A nanobody against a Pre-C2HC domain-containing protein

The starting design was a nanobody (VHH) that sat on its target, a Pre-C2HC domain-containing protein from Trichonephila clavata, mainly through CDR2 and CDR3. All structures and binding effects described here were computed, and none was measured.

Target sequence, possibly a single domain of the protein: MKQEFDSIPPLSERPLKVVIKGLLASTDINDIKTDLTNQGFPIIKVAQLTQRQSKFPLPLFMVEIRKHVPDAPDIFDLRKCCYLSVTVDWFRKRPGAT

Starting nanobody: QVQLVETGGGLVQTGGSLRLSCKASGRTDSIQVMGWFRQAPGKERDFVAKIYSIDDYTTYADSVKGRFTISRDNASNMVYLLMNNLKPEDTAVYYCAASLSLRLRGKGGDDANYWGQGTQVTVSS

Predicted complex (target, then binder):
């Protein structure tokens, strides 16, 4: 059977990266992933952000989410995670000006 | 202040198509998400679709998925709603909305900071 060339995924298929704010620094990343998955979010990865030099854990959690999943809710509409009220921002290493 | 102006509404037969446009003007650099709501007579304003200013991420109400497409042109501060395969239940006043936060889907549009005046879409049998 003849195979077509594998295509490089378009940029629109790369995961959505966000930061969840409002959780305790002690929150287990596996609990975050479980909670968000149970709410219907197609989670790829959860990671806790740390200070650059000291590696001190911050109460900020990066979440990677698969885009274009049918019936998936919008992560920016998330209001609660792990029983706490949260907000969601874009994950950016160098935020835009202003 | 931000001002939103919708155009493109009208009368169309079932199965037809329309494209709505929303022009944002004023202090638009703080807008993080724009979208469309619609209000049929006697009903609350319902969410239709939204698009974020970064990453072109889009979200749709279940009732319009696969039929409607939201898009934007950041250079011109335009947001478009292409409506295909229109049905009589799509008949409504369509409103452009914008938010200074990343939320736009609150009940009745409660998250929105700015609204357009609305444009009538009527889908006949």
């Amino acid at each position: 059977m003849k195979q077509e060339f594998d295509s490089i995924p378009p940029l629109s298929e790369r995961p959505l990266k966000v930061v969840i704010k409002g959780l305790l620094a002690s929150t287990d990343i596996n609990d975050i992933k479980t909670d968000l998955t149970n709410q219907g979010f197609p989670i790829i990865k959860v990671a806790q952000l740390t200070q650059r030099q000291s590696k001190f854990p911050l109460p900020l959690f990066m979440v990677e989410i698969r885009k274009h999943v049918p019936d998936a809710p919008d992560i920016f509409d998330l209001r609660k995670c792990c029983y706490l009220s949260v907000t969601v921002d874009w994950f950016r290493k160098r935020p835009g000006a202003t | 202040q931000v001002q939103l102006v919708e155009t493109g509404g009208g009368l169309v037969q079932t199965g037809g198509s329309l494209r709505l446009s929303c022009k944002a003007s004023g202090r638009t650099d703080s807008i993080q998400v724009m979208g469309w709501f619609r209000q049929a007579p006697g009903k609350e304003r319902d969410f239709v679709a939204k698009i974020y200013s970064i990453d072109d991420y889009t979200t749709y109400a279940d009732s319009v998925k696969g039929r409607f497409t939201i898009s934007r042109d950041n250079a011109s501060n335009m947001v478009y709603l292409l409506m295909n395969n229109l049905k009589p239940e799509d008949t409504a006043v369509y409103y452009c909305a914008a938010s200074l936060s990343l939320r736009l889907r609150g009940k009745g549009g409660d998250d929105a900071n700015y609204w357009g005046q609305g444009t009538q879409v009527t889908v006949s049998s």

Residues are numbered sequentially along each chain, without an antibody numbering scheme. In the binder's CDR2, K50 formed salt bridges with target D74 and D77, Y52 and T59 hydrogen-bonded to D74, and D55 paired with target K67. Binder Y52, I54, D55, Y57 and L102 covered a hydrophobic patch made of target L16, F76 and W90. In CDR3, R103 hydrogen-bonded to the target backbone at L78 and V86, and D111 paired with target R79. Framework K65 reached target D71. Every change below was in the binder, and each mutant was compared with the baseline, the best design up to that point.

Y57W was expected to leave affinity about the same. The tyrosine in CDR2 had rested against target L16, D74 and F76. Tryptophan kept L16 and F76 and exchanged D74 for K67, so the larger ring seemed to fit without adding anything. The starting design remained the baseline.

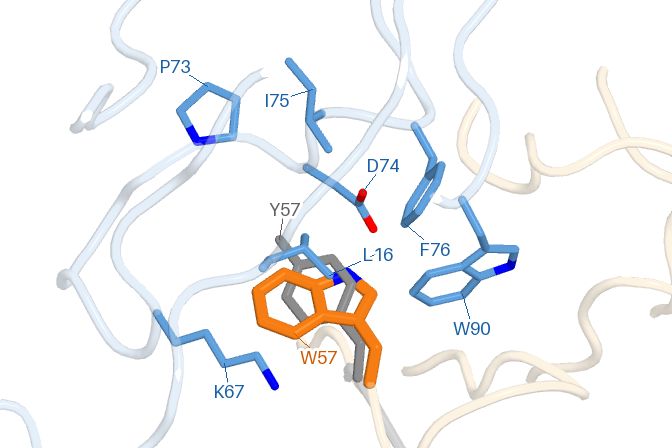
Y57W near target L16, K67, D74 and F76, with the old side chain in gray, the new one in orange and target residues in blue. Each close-up shows one of several predicted models, with close polar atoms joined by dashes; the text counts only contacts that most of the models share.

Y52R + R103K was expected to reduce affinity sharply. The mutant could not be placed reliably on the target, so its contacts were unknown. It gave up a ring that had lain against target F76 and W90, along with the arginine that had bonded to the target backbone. Lysine keeps the charge but offers fewer hydrogen-bonding options than a guanidinium group.

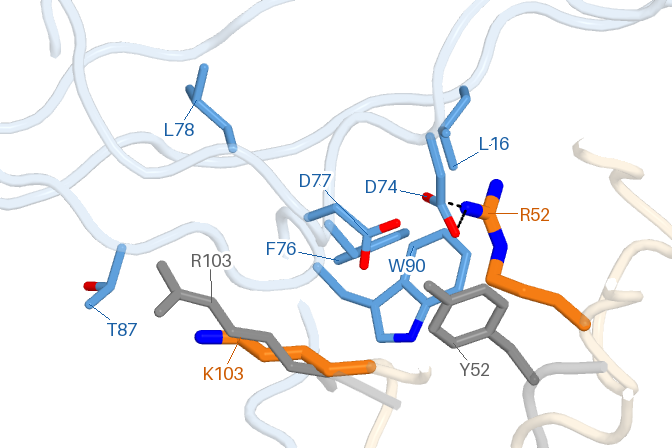
Y52R + R103K with target D74, F76, L78 and W90.

For R105F, the expectation was reduced affinity, with no dependable model of the complex. This CDR3 arginine had only grazed target D77, so lost contacts explained little. A bulky hydrophobic ring may have been a poor neighbor for that carboxylate.

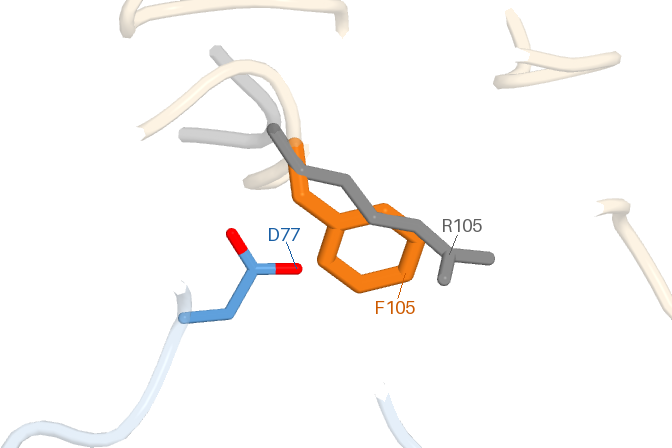
R105F beside target D77.

Y52V + I54L + D55W + Y57A was expected to reduce affinity greatly, and its binding position was uncertain. These changes removed the CDR2 tyrosines from the hydrophobic patch, along with the hydrogen bond to target D74 and the acid that had paired with target K67. No single change could be blamed.

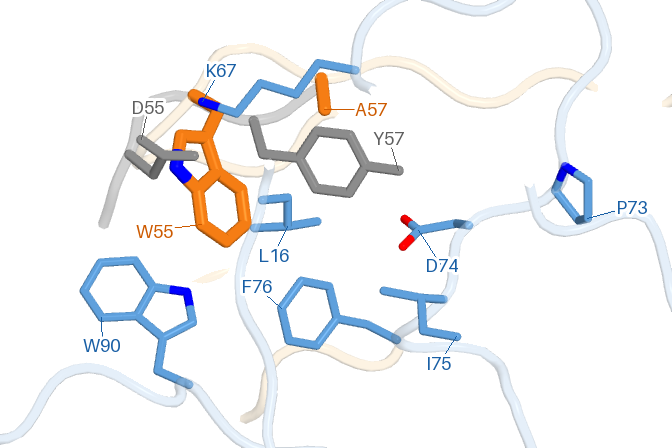
D55W and Y57A with target L16, K67, F76 and W90.

A large reduction in affinity was expected from I54V + D55S + Y57D + D111G, which yielded no trustworthy complex. The salt bridges to target K67 and R79 could no longer form. An aspartate at binder position 57 would also have faced hydrophobic L16 and F76 and acidic D74, a plausible further cost.

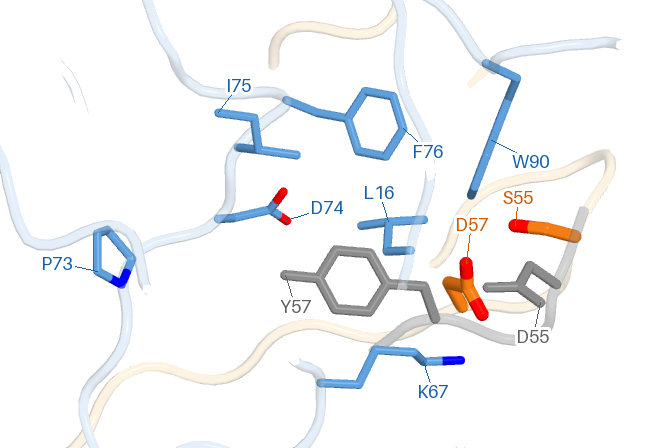
Y57D and D55S with target L16, K67, D74 and F76.

Y52R alone was expected to reduce affinity, again without a settled binding position. Arginine might in principle pair with target D74, but it probably could not replace a ring against F76 and W90. The predicted loss was smaller than for Y52R + R103K, suggesting that R103K had carried its own cost.

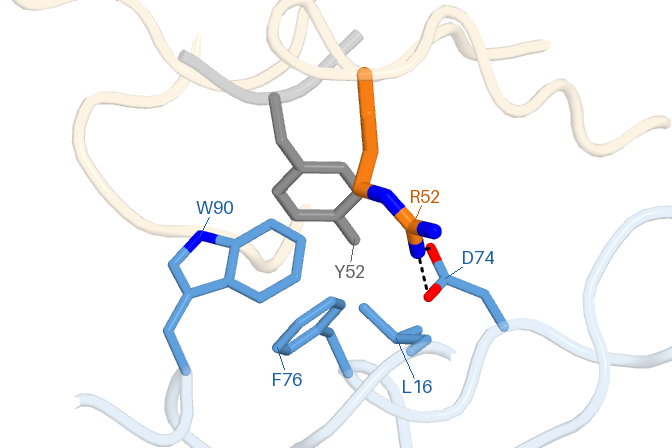
Y52R with target D74, F76 and W90.

D29S + Y52R + D55G + R105Y was expected to reduce affinity, and no reliable complex emerged. Binder D29, in CDR1, had made no lasting contact, while D55G removed the partner of target K67. Y52R was already unfavorable alone, so little could be learned about the other changes.

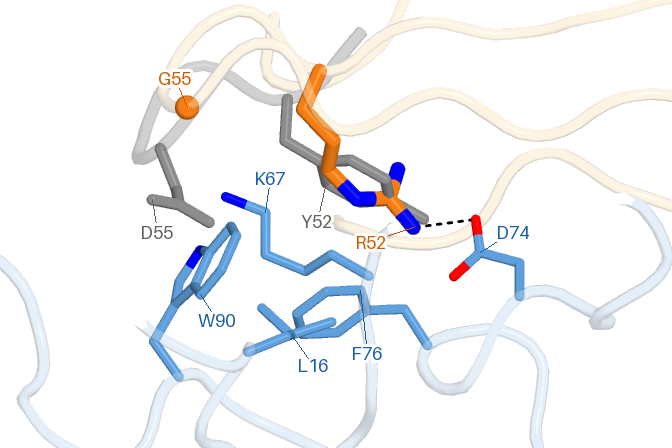
Y52R and D55G with target K67, D74, F76 and W90.

Y52H + T59F was expected to enhance affinity. Histidine kept a ring against target F76 and W90, and phenylalanine lay across target P73 and D74. Both positions lost their hydrogen bonds to D74, but binder Y57 now bonded to it and also reached W90. Binder R105 took over from K50 as the salt-bridge partner of target D77. Aromatic rings sit well on proline, which may have helped, although neither change was tried alone. Both were carried into the new baseline.

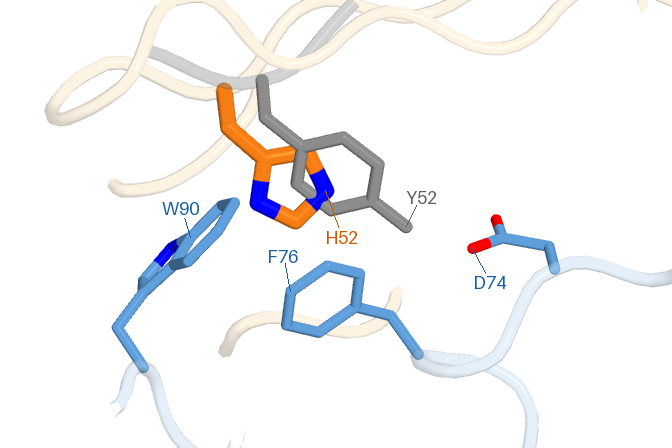
Y52H with target D74, F76 and W90.

With R105S, affinity was expected to be enhanced. Serine gave up the salt bridge to target D77 and hydrogen-bonded to D74 instead, while binder D111 came close to the like-charged D77. The contacts alone did not explain the gain, but a small polar side chain may have fitted this acidic spot more easily than a long one. S105 joined the baseline.

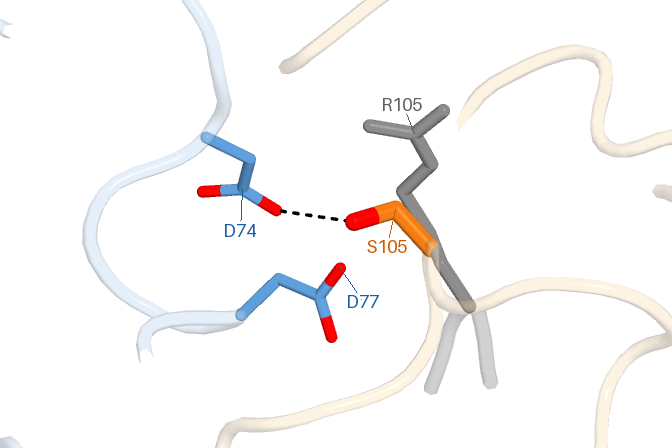
R105S with target D74 and D77.

Y57L + F59W + L102K + G106Q was expected to reduce affinity. Binder L57 lost the contact with target F76 and the hydrogen bond to D74, S105 also let go of D74, and Q106 made no stable contact where glycine had brushed D77 and R79. Against that, W59 reached target A72 and bonded to D74, K102 paired with D89, and binder K50 and H52 gained contacts with the acidic residues. The contacts did not single out a cause, though burying a lysine or replacing a flexible CDR3 glycine could have been costly.

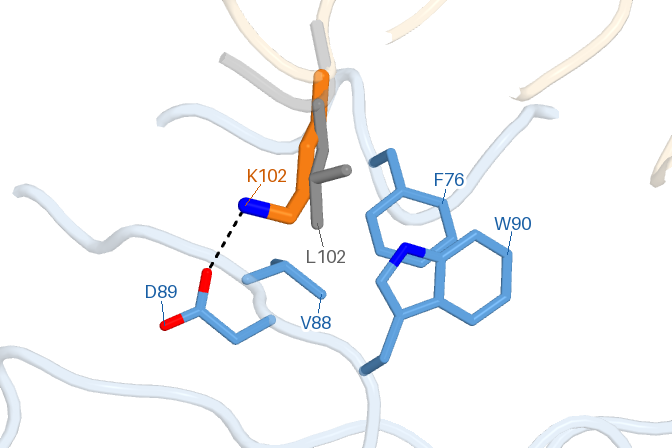
L102K with target F76, D89 and W90.

D55L + Y57H + R103Y + S105R was expected to reduce affinity substantially, and the mutant had no well-defined position on the target. It replaced the CDR2 residues that had lain on target W90, removed the arginine bonded to the L78 and V86 backbone, and undid the favorable R105S. Any of these could have contributed.

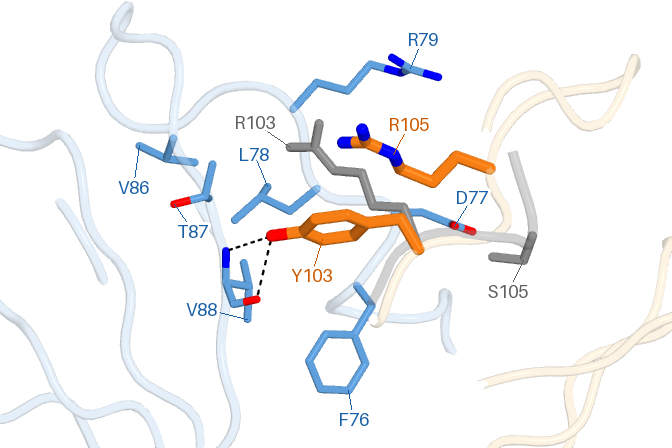
R103Y and S105R with target D77, L78, R79 and V86.

Reduced affinity was the expectation for S105I. Isoleucine pressed against target D77 and could not make serine's hydrogen bond to D74. Together with R105F and R105S, this suggested that the position suited a small polar residue better than a hydrophobic one. Serine stayed.

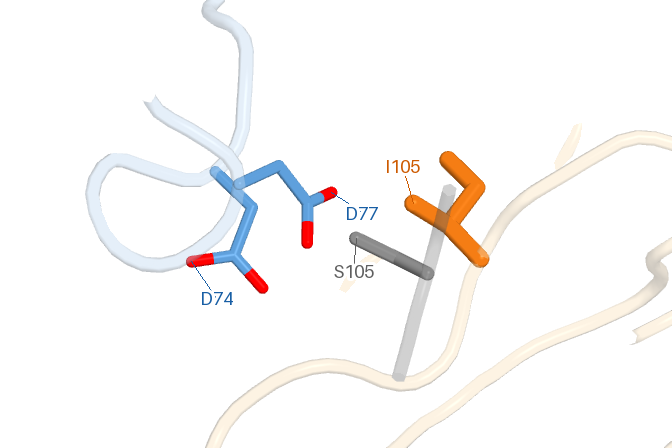
S105I with target D74 and D77.

I54R + Y57S + S101G + L102N was expected to enhance affinity. Where leucine had only leaned on target F76, D89 and W90, N102 kept F76 and hydrogen-bonded to D89, W90 and the V88 backbone. An amide can both donate and accept hydrogen bonds, which suits an exposed strand. Binder R54 lay against W90, which isoleucine had only skimmed, despite the nearby positive charge of target R92. S57 lost the tyrosine's contacts, and position 101 stayed clear of the target.

Elsewhere, binder K50 regained its salt bridge to target D77, H52 replaced S105 in bonding to D74, and D111 was no longer close to D77. N102 offered a plausible reason for the gain but was not isolated. All four changes entered the baseline.

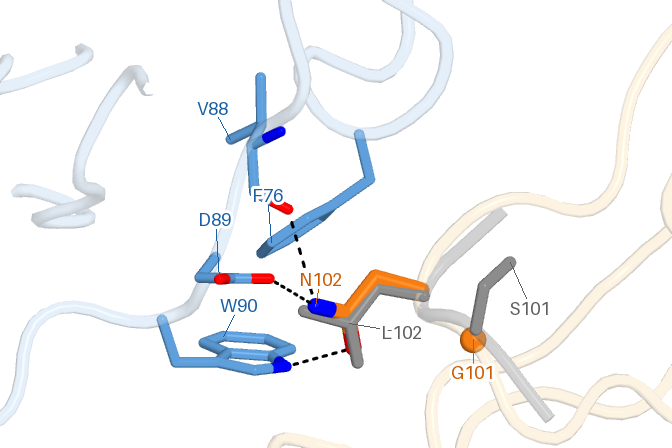
L102N and S101G with target F76, V88, D89 and W90.

H52Y + N102L, which restored two starting residues, was expected to reduce affinity. Tyrosine made the same contacts as histidine, whereas leucine lost the hydrogen bonds to target V88, D89 and W90. Binder R103 also slipped off target D77, and S105 lost a hydrogen bond it had been making to target R79. This pointed toward N102 as the more important residue, without proving it.

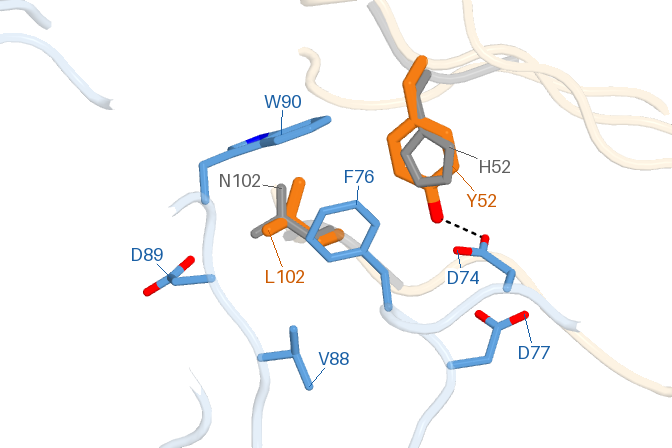
N102L and H52Y with target D74, F76, V88, D89 and W90.

R54S + L104E was expected to reduce affinity steeply, leaving the binding position unresolved. Serine was probably too short to cover target W90 as arginine had. Binder L104 had been at the edge of target D77, so a glutamate there may have been repelled.

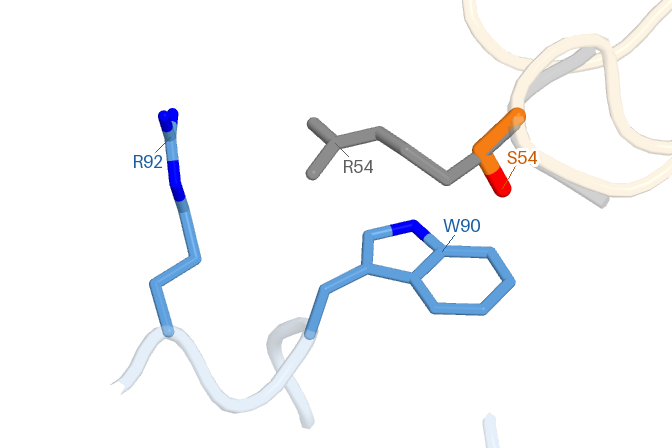
R54S, laid onto the baseline's pose, with target W90 and R92.

For K50P, a large reduction in affinity was expected, and no credible complex was obtained. The lysine had formed salt bridges with target D74 and D77. Proline removed that charge and may also have distorted the binder's strand at the base of CDR2.

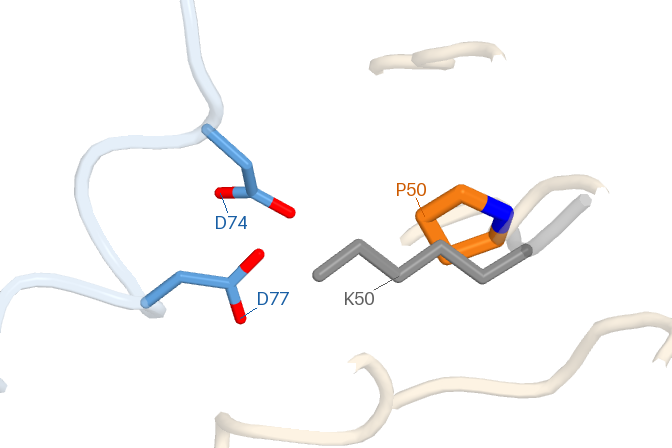
K50P with target D74 and D77.

The best design overall carried Y52H + I54R + Y57S + T59F + S101G + L102N + R105S. It was expected to have much higher affinity than the starting design, and its interface was predicted with confidence.

Final nanobody: QVQLVETGGGLVQTGGSLRLSCKASGRTDSIQVMGWFRQAPGKERDFVAKIHSRDDSTFYADSVKGRFTISRDNASNMVYLLMNNLKPEDTAVYYCAASLGNRLSGKGGDDANYWGQGTQVTVSS

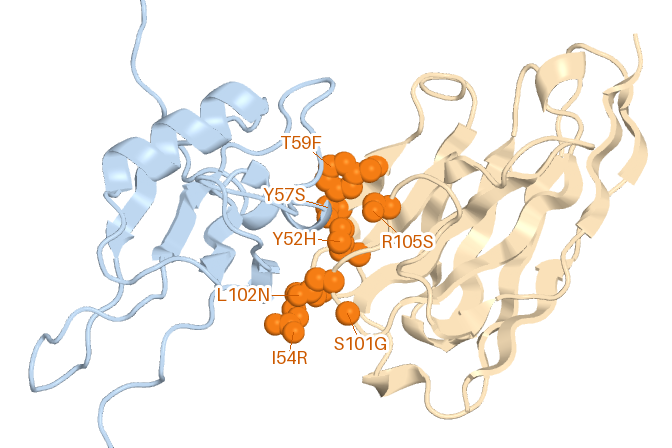
The final complex, with the target in pale blue, the binder in pale orange and side chains that differ from the start as orange spheres.

The predictions favored a binder that met the target's acidic D74 and D77 with a lysine at position 50 and a small polar residue at 105, and that covered F76 and W90 with a ring at 52. They favored arginine at 103, bonded to the L78 and V86 backbone. As parts of combined changes, they also favored asparagine at 102 against the V88 to W90 strand, phenylalanine at 59 over P73, and arginine at 54 along W90. Binder D55, K65 and D111 supplied salt bridges to target K67, D71 and R79 in the final model, while position 57 did not need to stay aromatic. The predictions disfavored proline at 50, arginine at 52 and bulky hydrophobic residues at 105. Less certainly, they argued against replacing R103 or placing new acids near target D74 and D77.